# Mutating an antibody Fv against a *Fistulina hepatica* DRBM domain

The binder covers a surface of helices, strands and connecting loops on a DRBM domain-containing protein from *Fistulina hepatica* ATCC 64428. All structures and binding outcomes here are computed predictions, not assay measurements.

Target: MNNQHIDGSVRLNNYLQAKNRLNALNYEQYMEGPRNAPTWTVRVKIDGVVLGSASGRQIHIARDLAANQALETLIQAWGY

Starting Fv: VH: QVQLVQSGGGVVQPGRSLKLSCLASGYTFTDYWMNWVKQRPGRGLEWIGRINPNSGETHYNQDFKDRFTISRDKSKNTLYLQMNSLRPEDTAVYYCARDTLLSLYDWGQGTLVTVSS VL: DIQMTQSPSTLSASVGDRVTITCKASENVNFLLSWYQQKPGKAPKLLIYGISELKTGVPSRFSGSGSGTDFTLTISSLQPDDFATYYCGQQWGGLWTFGQGTKVEVK

Computed backbone of the complex, before any changes:
């Protein structure tokens, strides 16, 4: 089951808040494909730079996966 | 609209101290890390260090850590660079810069420091 | 620390030319690459951050590209205002380092 994404958006929010940069965070979300089987794509942006992106059938899962991807990159770049 | 106005430079003798100032306006001062950058005449840019104005946390280039101290006064929206035991190689223009964590987004006009006998 | 090497050191060009400046990092700097312009007697100013994002107000003739260790600043059609020195900068791992600069001068 795909539950490794749990709390990704909360963890990213907490990290950015600690860095005083929560105001730079934006999510882009859009749907593609047939109405009865849509695919959601979520992009995580920091000051317009896409740092995470994920797609899937459930928007909340895609959002948390994209957020985790962005968070991993930021921790490597800026530390904890 | 963002402005970083610098002051405090001048001519000083080797071994003396100098404190540079950078007055910030047009944004919430405590929301952004602030940096100091050195540029020797005819040379490139050299990072000195940065401060989180909210917490006071600092990070330094090790080449400067022993003699230079970054501080701020939140009530005055002012960033400082304390330079001690000045040497002729410290002769440079010093810039303050606002850090968005992706870039040095806004820069002060620069302050010239000349260290000579 | 991460070394940033720019090339060329000096570039002679005419108004209307396409100008390309490269910056090579000694280690992967991921997205944390920015470009700065400096004119004599003036402070540097940001042009591009996050490899390719233009700072508000920067003309669209400026563009950035690259990934990892190799980055390029391009001016699609050089204008008189563009004769200046250009620096790349990075902050991967919390430490800023800059390239040595590229001076773009009149041919």
């Amino acid at each position: 089951m795909n539950n490794q994404h749990i709390d990704g958006s909360v963890r990213l929010n907490n990290y950015l808040q600690a860095k005083n940069r929560l105001n730079a965070l934006n999510y882009e979300q859009y749907m593609e494909g047939p109405r009865n089987a849509p695919t959601w794509t979520v992009r995580v942006k920091i000051d317009g730079v896409v740092l995470g992106s994920a797609s899937g059938r459930q928007i909340h899962i895609a959002r948390d996966l994209a957020a985790n991807q962005a968070l991993e990159t930021l921790i490597q770049a800026w530390g904890y | 609209q963002v402005q970083l106005v610098q002051s405090g430079g001048g001519v000083v003798q080797p071994g003396r101290s100098l404190k540079l100032s950078c007055l910030a306006s047009g944004y919430t001062f405590t929301d952004y890390w602030m940096n100091w950058v050195k540029q020797r005449p005819g040379r490139g840019l050299e990072w000195i260090g940065r401060i989180n104005p909210n917490s006071g946390e600092t990070h330094y280039n090790q080449d400067f850590k022993d003699r230079f101290t970054i501080s701020r006064d939140k009530s005055k929206n002012t960033l400082y660079l304390q330079m001690n035991s000045l040497r002729p190689e410290d002769t440079a223009v010093y810039y303050c810069a606002r850090d968005t964590l992706l870039s040095l987004y806004d820069w002060g006009q620069g302050t010239l420091v000349t260290v000579s006998s | 620390d991460i070394q940033m090497t720019q090339s060329p050191s000096t570039l002679s060009a005419s108004v209307g030319d396409r100008v390309t400046i490269t910056c090579k990092a000694s280690e992967n700097v991921n997205f944390l690459l920015s470009w700065y312009q400096q004119k004599p007697g003036k402070a540097p100013k940001l042009l591009i951050y996050g490899i390719s994002e233009l700072k508000t107000g920067v003309p669209s003739r400026f563009s950035g590209s690259g990934s990892g260790t190799d980055f390029t600043l391009t001016i699609s059609s050089l204008q008189p205002d563009d004769f200046a020195t250009y620096y790349c900068g990075q902050q991967w791992g919390g430490l800023w380092t800059f390239g040595q600069g590229t001076k773009v001068e009149v041919k």

Initially, the heavy chain meets target Lys19 to Arg21, Ile46, Asp47 and Trp78, while the light chain covers the stretch from target Asp47 to Leu51 and the helix bearing Thr73, Gln76 and Ala77. Numbering is sequential along each chain, and residues without a chain label are the target's. Each candidate is compared with the working design, the best so far.

## Tryptophan in place of heavy-chain Tyr32, leucine in place of light-chain Tyr49, aspartate in place of light-chain Gly93

Should the binder carry these mutations, its predicted affinity falls sharply, and the start remains the working design. No reliable pose emerges. The original residues respectively pack against Arg21, hydrogen-bond to the Asp47 backbone and pair backbones with Ala77, so any could be responsible.

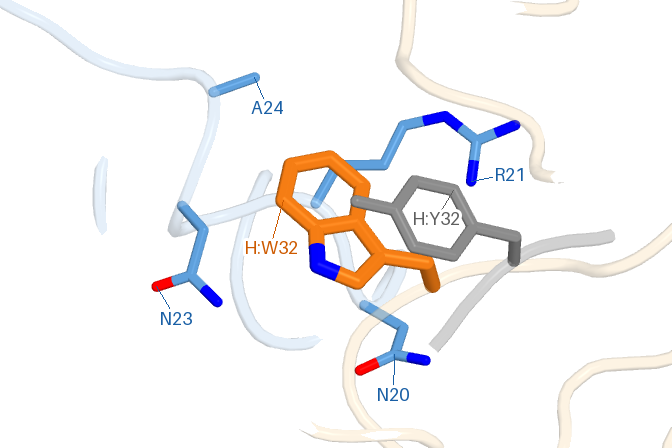
Tryptophan in place of heavy-chain Tyr32 near target Asn20 and Arg21, with the old side chain gray, the new orange and the target blue. These views use one predicted model apiece and draw its polar contacts as dashes; some don't hold up in repeat predictions, and the text doesn't count them.

## Lysine in place of heavy-chain Asn54, serine in place of heavy-chain Asp99, isoleucine in place of light-chain Gln91

Upon these mutations, the modelled complex forms more readily, and this becomes the working design. Heavy-chain Ser99, in CDR-H3, rests against Trp78, where aspartate made no stable contact. Light-chain Ile91, in CDR-L3, turns a glancing contact with Ala77 into packing, while heavy-chain Lys54 has no lasting partner. Less polar side chains plausibly suit this hydrophobic patch, although no mutation is isolated.

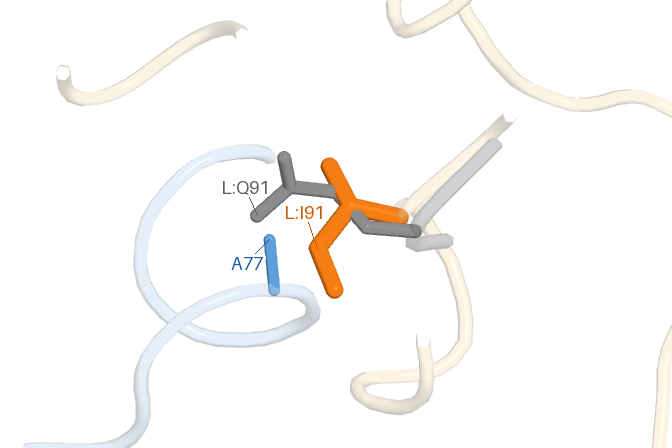
Isoleucine in place of light-chain Gln91 beside target Ala77, with the old binder laid onto the new pose.

## Serine in place of heavy-chain Leu101, alanine in place of light-chain Gly50, leucine in place of light-chain Ile91

This candidate is classified as affinity-reducing in the prediction and is dropped. Heavy-chain Leu101 packs among Arg21, Ile46, Leu74 and Trp78; serine trades that packing for hydrogen bonds to Arg21 and Asp47, probably a poor exchange. Light-chain Ala50 reaches Val49, and light-chain Leu91 still meets Ala77.

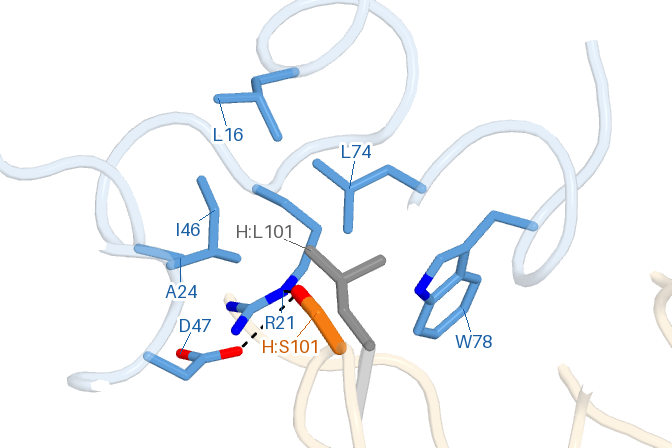
Serine in place of heavy-chain Leu101 among target Arg21, Ile46, Asp47 and Trp78.

## Asparagine in place of heavy-chain Leu101, phenylalanine in place of heavy-chain Leu102 and light-chain Leu32

These changes seem to hurt predicted binding and are set aside. The asparagine hydrogen-bonds to Arg21 and Asp47 but loses Leu74, placing an amide in largely nonpolar surroundings. Heavy-chain Phe102 extends to Leu51, and light-chain Phe32 shifts from Thr73 to Ala77 and Trp78.

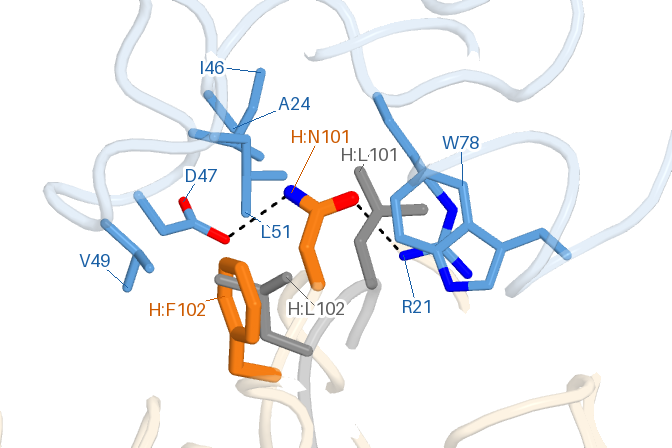
Asparagine and phenylalanine in place of heavy-chain Leu101 and Leu102 near target Arg21, Ile46 and Val49.

## Leucine in place of heavy-chain Arg50, isoleucine in place of heavy-chain Leu101, asparagine in place of light-chain Glu53

With these mutations, affinity is expected to fall, so the working design stays. Heavy-chain Leu50 cannot make arginine's hydrogen bond to the Ala77 backbone, heavy-chain Ile101 misses Leu74, and light-chain Asn53 gives up Gly48. These losses may add up.

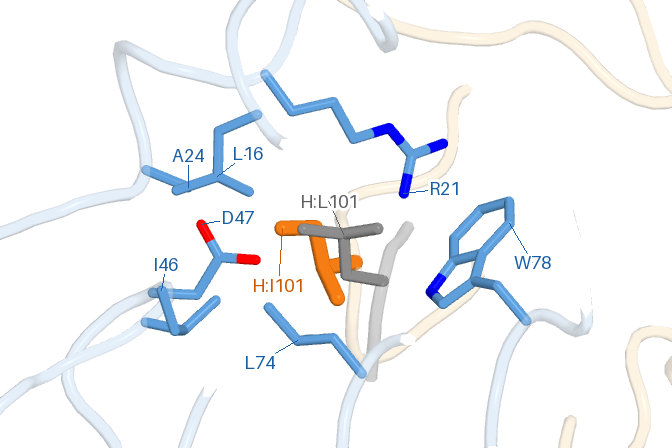
Isoleucine in place of heavy-chain Leu101 near target Ile46, Leu74 and Trp78.

## Asparagine in place of heavy-chain Asp31, phenylalanine in place of heavy-chain Leu102, glutamate in place of light-chain Gly94

The modelled complex forms far less readily, with no dependable pose, and the candidate is discarded. In the working design, heavy-chain Asp31 hydrogen-bonds to Asn20 and heavy-chain Leu102 lies against Ile46 and Val49. Light-chain Gly94 skims Gln76 and Ala77, where a side chain may not fit.

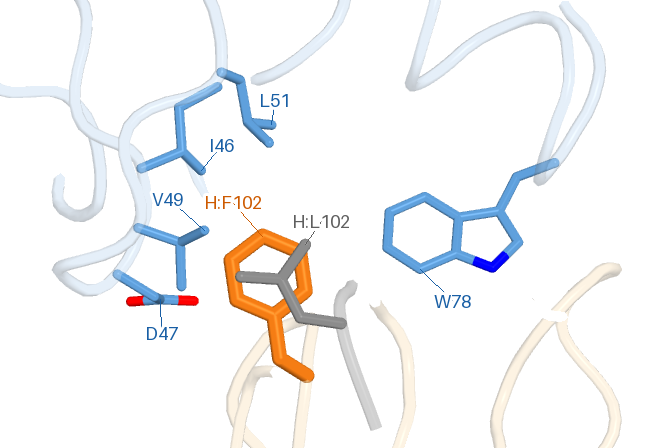
Phenylalanine in place of heavy-chain Leu102 near target Ile46, Val49 and Leu51.

## Phenylalanine in place of heavy-chain Tyr32, glycine in place of heavy-chain Leu102, isoleucine in place of light-chain Phe31

The prediction classes this candidate as strongly affinity-reducing; it has no trustworthy pose and is dropped. The mutations remove a hydroxyl beside Arg21, a side chain covering Ile46 and Val49, and a ring against Leu51. Lost hydrophobic coverage is one possible cause.

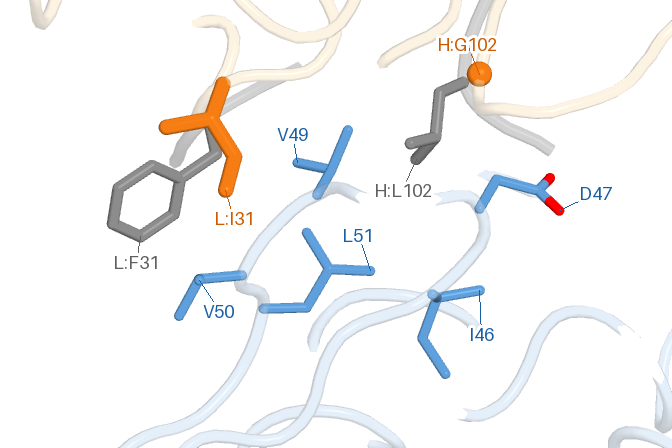
Isoleucine in place of light-chain Phe31 and glycine in place of heavy-chain Leu102 near target Ile46, Val49 and Leu51.

## Isoleucine in place of heavy-chain Leu101, methionine in place of light-chain Gly50, leucine in place of light-chain Gly94

These changes seem to hurt modelled binding badly and are not kept. The pose is uncertain. Besides reshaping the side chain beside Trp78, they add bulk where glycines graze Val49 and Ala77, which may crowd the target.

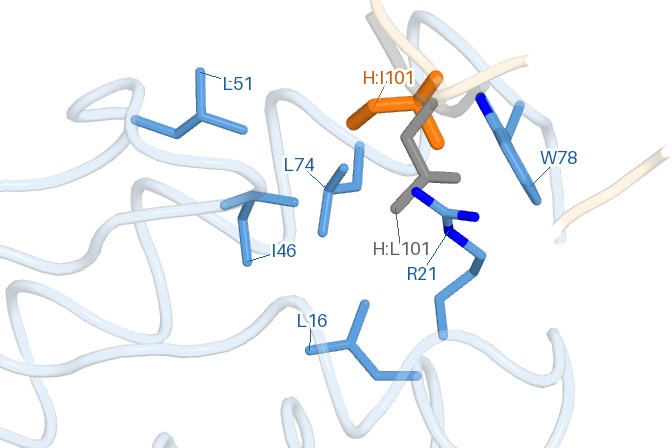
Isoleucine in place of heavy-chain Leu101 near target Arg21, Ile46 and Trp78.

## Tyrosine in place of heavy-chain Ser99, aspartate in place of light-chain Glu53, threonine in place of light-chain Ile91

Should the binder carry these, its predicted affinity drops steeply, and the working design stands. No pose is convincing. Tyrosine may be too large for serine's spot against Trp78, while the shorter light-chain residues could weaken packing with Val49 and Ala77.

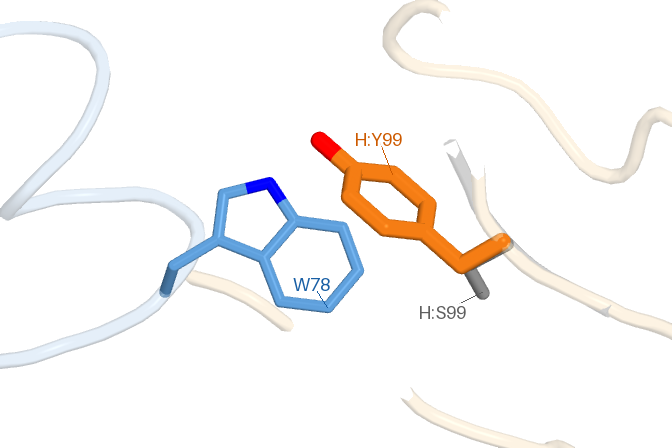
Tyrosine in place of heavy-chain Ser99 beside target Trp78, laid onto the earlier pose.

## Isoleucine in place of heavy-chain Ser99, valine in place of heavy-chain Thr100, arginine in place of light-chain Gly93

Upon these mutations, the complex is predicted to form much less readily, and they are rejected. The model cannot place the binder reliably. Heavy-chain Thr100 and light-chain Gly93 only brush the target, so added bulk against Trp78 is a reasonable suspect.

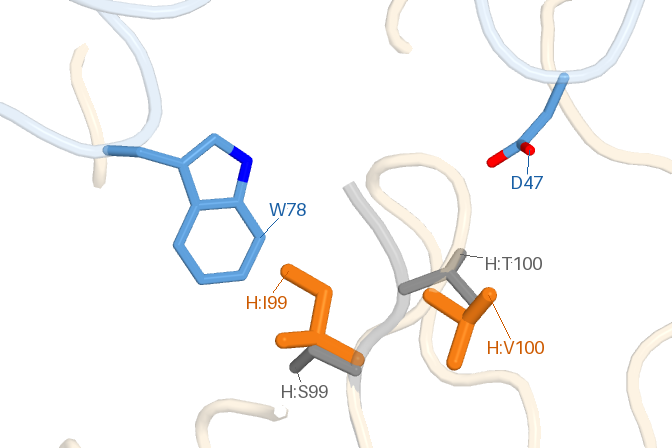
Isoleucine and valine in place of heavy-chain Ser99 and Thr100 near target Asp47 and Trp78, laid onto the earlier pose.

## Arginine in place of heavy-chain Tyr32, isoleucine in place of heavy-chain Ser99, phenylalanine in place of light-chain Asn30

The computed classification is strongly affinity-reducing, without a credible pose, and nothing carries forward. Arginine brings a like charge toward Arg21, isoleucine may crowd Trp78, and phenylalanine cannot keep asparagine's hydrogen bond to Thr73.

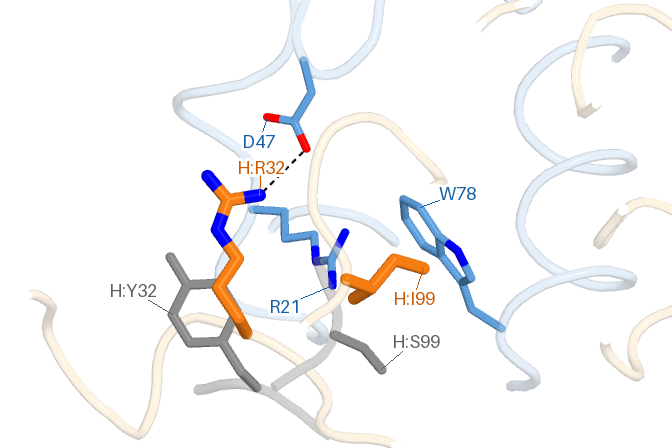
Arginine and isoleucine in place of heavy-chain Tyr32 and Ser99 near target Arg21 and Trp78.

## Arginine in place of heavy-chain Ser99, leucine in place of light-chain Asn30, isoleucine in place of light-chain Gly94

This set appears very damaging to predicted binding and is dropped. The pose is unresolved. Small residues beside Trp78 and Ala77 again grow larger, and the hydrogen-bond partner of Thr73 is removed.

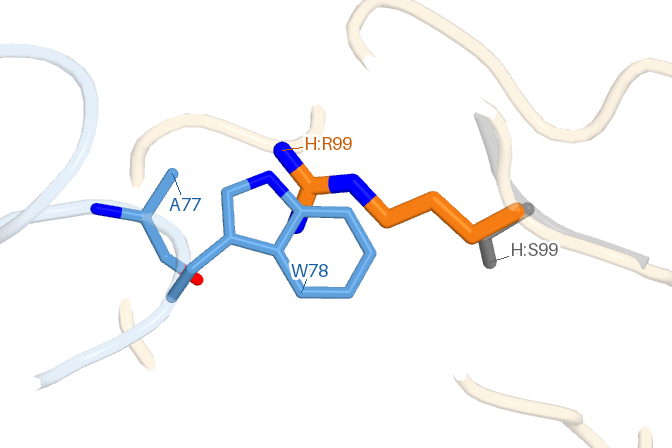
Arginine in place of heavy-chain Ser99 near target Ala77 and Trp78, laid onto the earlier pose.

## Glutamate in place of light-chain Phe31, leucine in place of light-chain Gly50, phenylalanine in place of light-chain Gly94

With these mutations, expected affinity falls sharply, leaving the working design unchanged. No dependable pose is found. Glutamate replaces the ring against Leu51, and the glycines near Val49 and Ala77 gain side chains that may obstruct close approach.

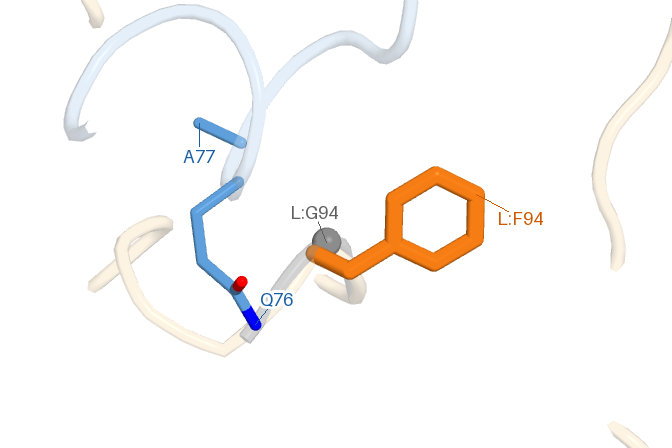
Phenylalanine in place of light-chain Gly94 near target Gln76 and Ala77, laid onto the earlier pose.

## Phenylalanine in place of heavy-chain Tyr32, aspartate in place of heavy-chain Trp33, serine in place of light-chain Trp92

The modelled complex forms more readily, and this becomes the working design. Heavy-chain Phe32 still packs against Arg21, without tyrosine's hydrogen bond. Heavy-chain Asp33 and light-chain Ser92 only graze Trp78 and Gln76, respectively, where the tryptophans packed. Light-chain Leu32 now reaches Ala77 and light-chain Ile91 reaches Trp78. Removing bulk may let the helix settle differently, but the contacts do not clearly explain the gain.

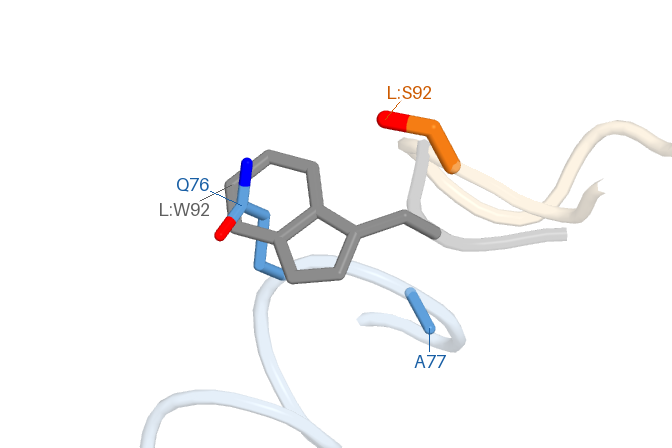
Serine in place of light-chain Trp92 near target Gln76 and Ala77, with the old binder laid onto the new pose.

## Isoleucine in place of heavy-chain Leu101 and light-chain Tyr49, phenylalanine in place of light-chain Leu95

This candidate is predicted to be affinity-reducing and is set aside. Heavy-chain Ile101 adds contact with Leu74, and light-chain Ile49 retains Val49. Light-chain Phe95 loses a faint contact with Ala77, and heavy-chain Asp31 its hydrogen bond to Asn20. These shifts leave the decline largely unexplained.

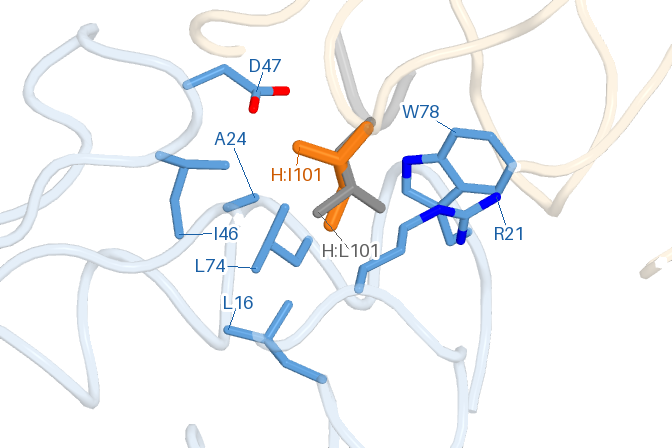
Isoleucine in place of heavy-chain Leu101 among target Arg21, Ile46, Leu74 and Trp78.

## Isoleucine in place of heavy-chain Leu101, phenylalanine in place of light-chain Tyr49, leucine in place of light-chain Ile91

These conservative changes seem to hurt computed binding and are not retained. Light-chain Phe49 adds Asp47, and light-chain Leu91 keeps its partners. However, heavy-chain Ile101 and light-chain Trp96 stop packing against Trp78, and the bond from heavy-chain Asp31 to Asn20 disappears, suggesting a looser fit.

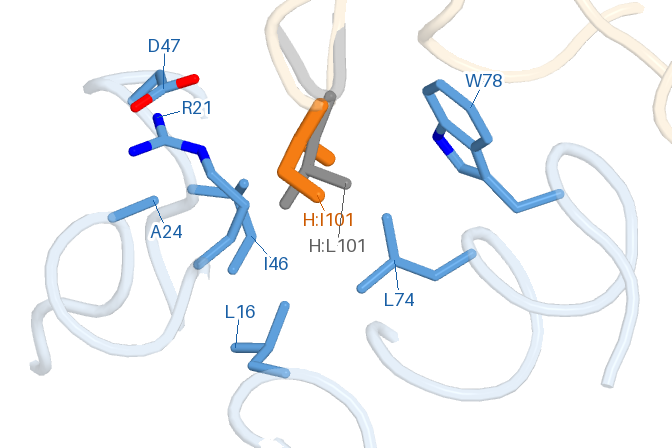
Isoleucine in place of heavy-chain Leu101 near target Arg21, Ile46 and Trp78.

## Aspartate in place of heavy-chain Asn52, glutamate in place of light-chain Phe31, phenylalanine in place of light-chain Leu32

Should the binder carry these mutations, its predicted affinity rises, giving a new working design. In CDR-L1, light-chain Phe32 spans Thr73, Leu74 and Ala77, where leucine met only Ala77. Light-chain Glu31 lies against Val49 and Leu51, presumably through its methylenes, while heavy-chain Asp52 loses a faint contact with Lys19. Broader coverage may explain the gain, though both light-chain mutations also appear in poorer candidates, so context matters.

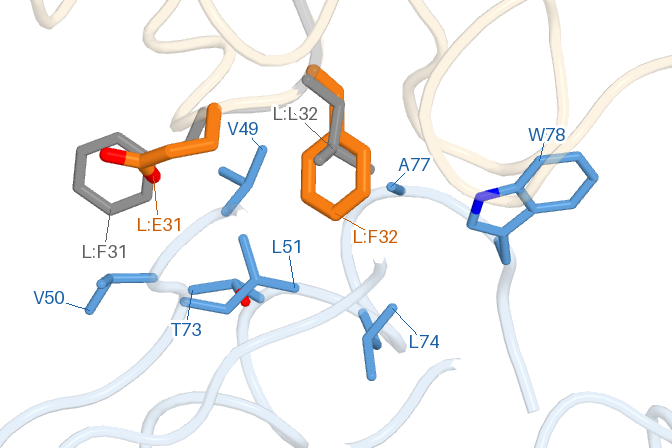
Glutamate and phenylalanine in place of light-chain Phe31 and Leu32 near target Val49, Leu51, Thr73, Leu74 and Ala77.

## Glycine in place of heavy-chain Ser55, isoleucine in place of light-chain Val29, lysine in place of light-chain Gly93

Upon these mutations, the modelled complex forms about as readily, and the working design stays. The first two positions make no stable target contact before or after. Light-chain Lys93 preserves glycine's hydrogen bonds to Gln76 and Ala77, which involve only backbone atoms.

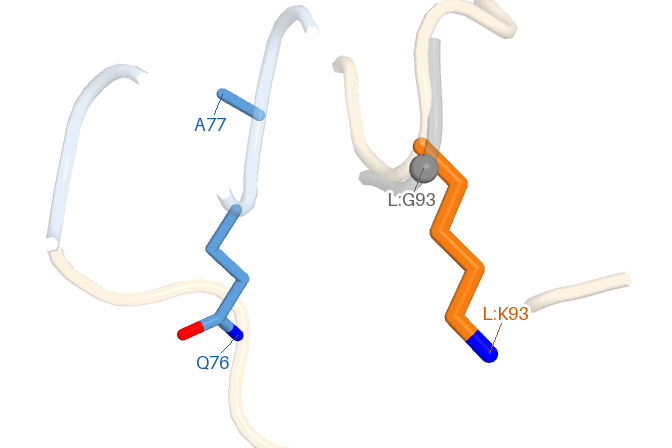
Lysine in place of light-chain Gly93 beside target Gln76 and Ala77.

## The final design and the target's preferences

The best design ranks far above the start and has a confidently predicted interface. It carries heavy-chain Phe32, Asp33, Asp52, Lys54 and Ser99 with light-chain Glu31, Phe32, Ile91 and Ser92.

Final Fv: VH: QVQLVQSGGGVVQPGRSLKLSCLASGYTFTDFDMNWVKQRPGRGLEWIGRIDPKSGETHYNQDFKDRFTISRDKSKNTLYLQMNSLRPEDTAVYYCARSTLLSLYDWGQGTLVTVSS VL: DIQMTQSPSTLSASVGDRVTITCKASENVNEFLSWYQQKPGKAPKLLIYGISELKTGVPSRFSGSGSGTDFTLTISSLQPDDFATYYCGQISGGLWTFGQGTKVEVK

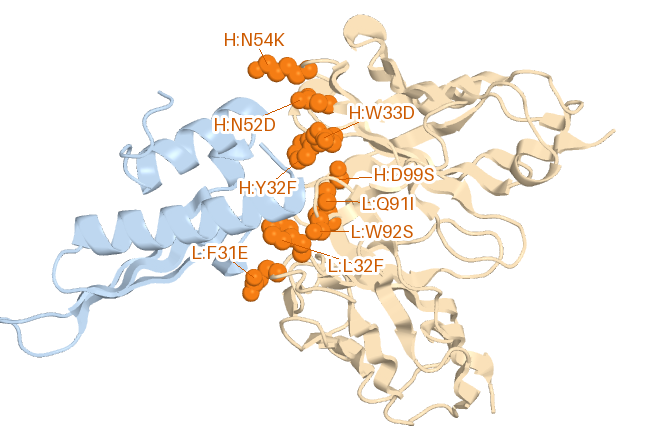
The final complex, with the target pale blue, the binder pale orange and side chains that differ from the start as orange spheres.

Because mutations come in groups, each preference is an inference. The predictions favor nonpolar packing around target Ala77 and Trp78: heavy-chain Leu101 bridging Arg21, Ile46 and Trp78, light-chain Ile91 and Trp96 alongside, and light-chain Phe32 along the helix. They also favor an aromatic ring at heavy-chain 32 against Arg21, and coverage of Val49 by heavy-chain Leu102 and light-chain Glu31, Tyr49 and Glu53. At the edges, heavy-chain Lys54 hydrogen-bonds to Asn20, light-chain Asn30 to Gln76, and the backbone of light-chain Gly93 and Gly94 to the helix end.

The predictions disfavor replacing heavy-chain Leu101, even with isoleucine, and putting nonpolar residues at light-chain 30. Above all, they favor keeping heavy-chain Ser99 and light-chain Gly50 and Gly94 small, since every candidate that enlarges one of them fares worse.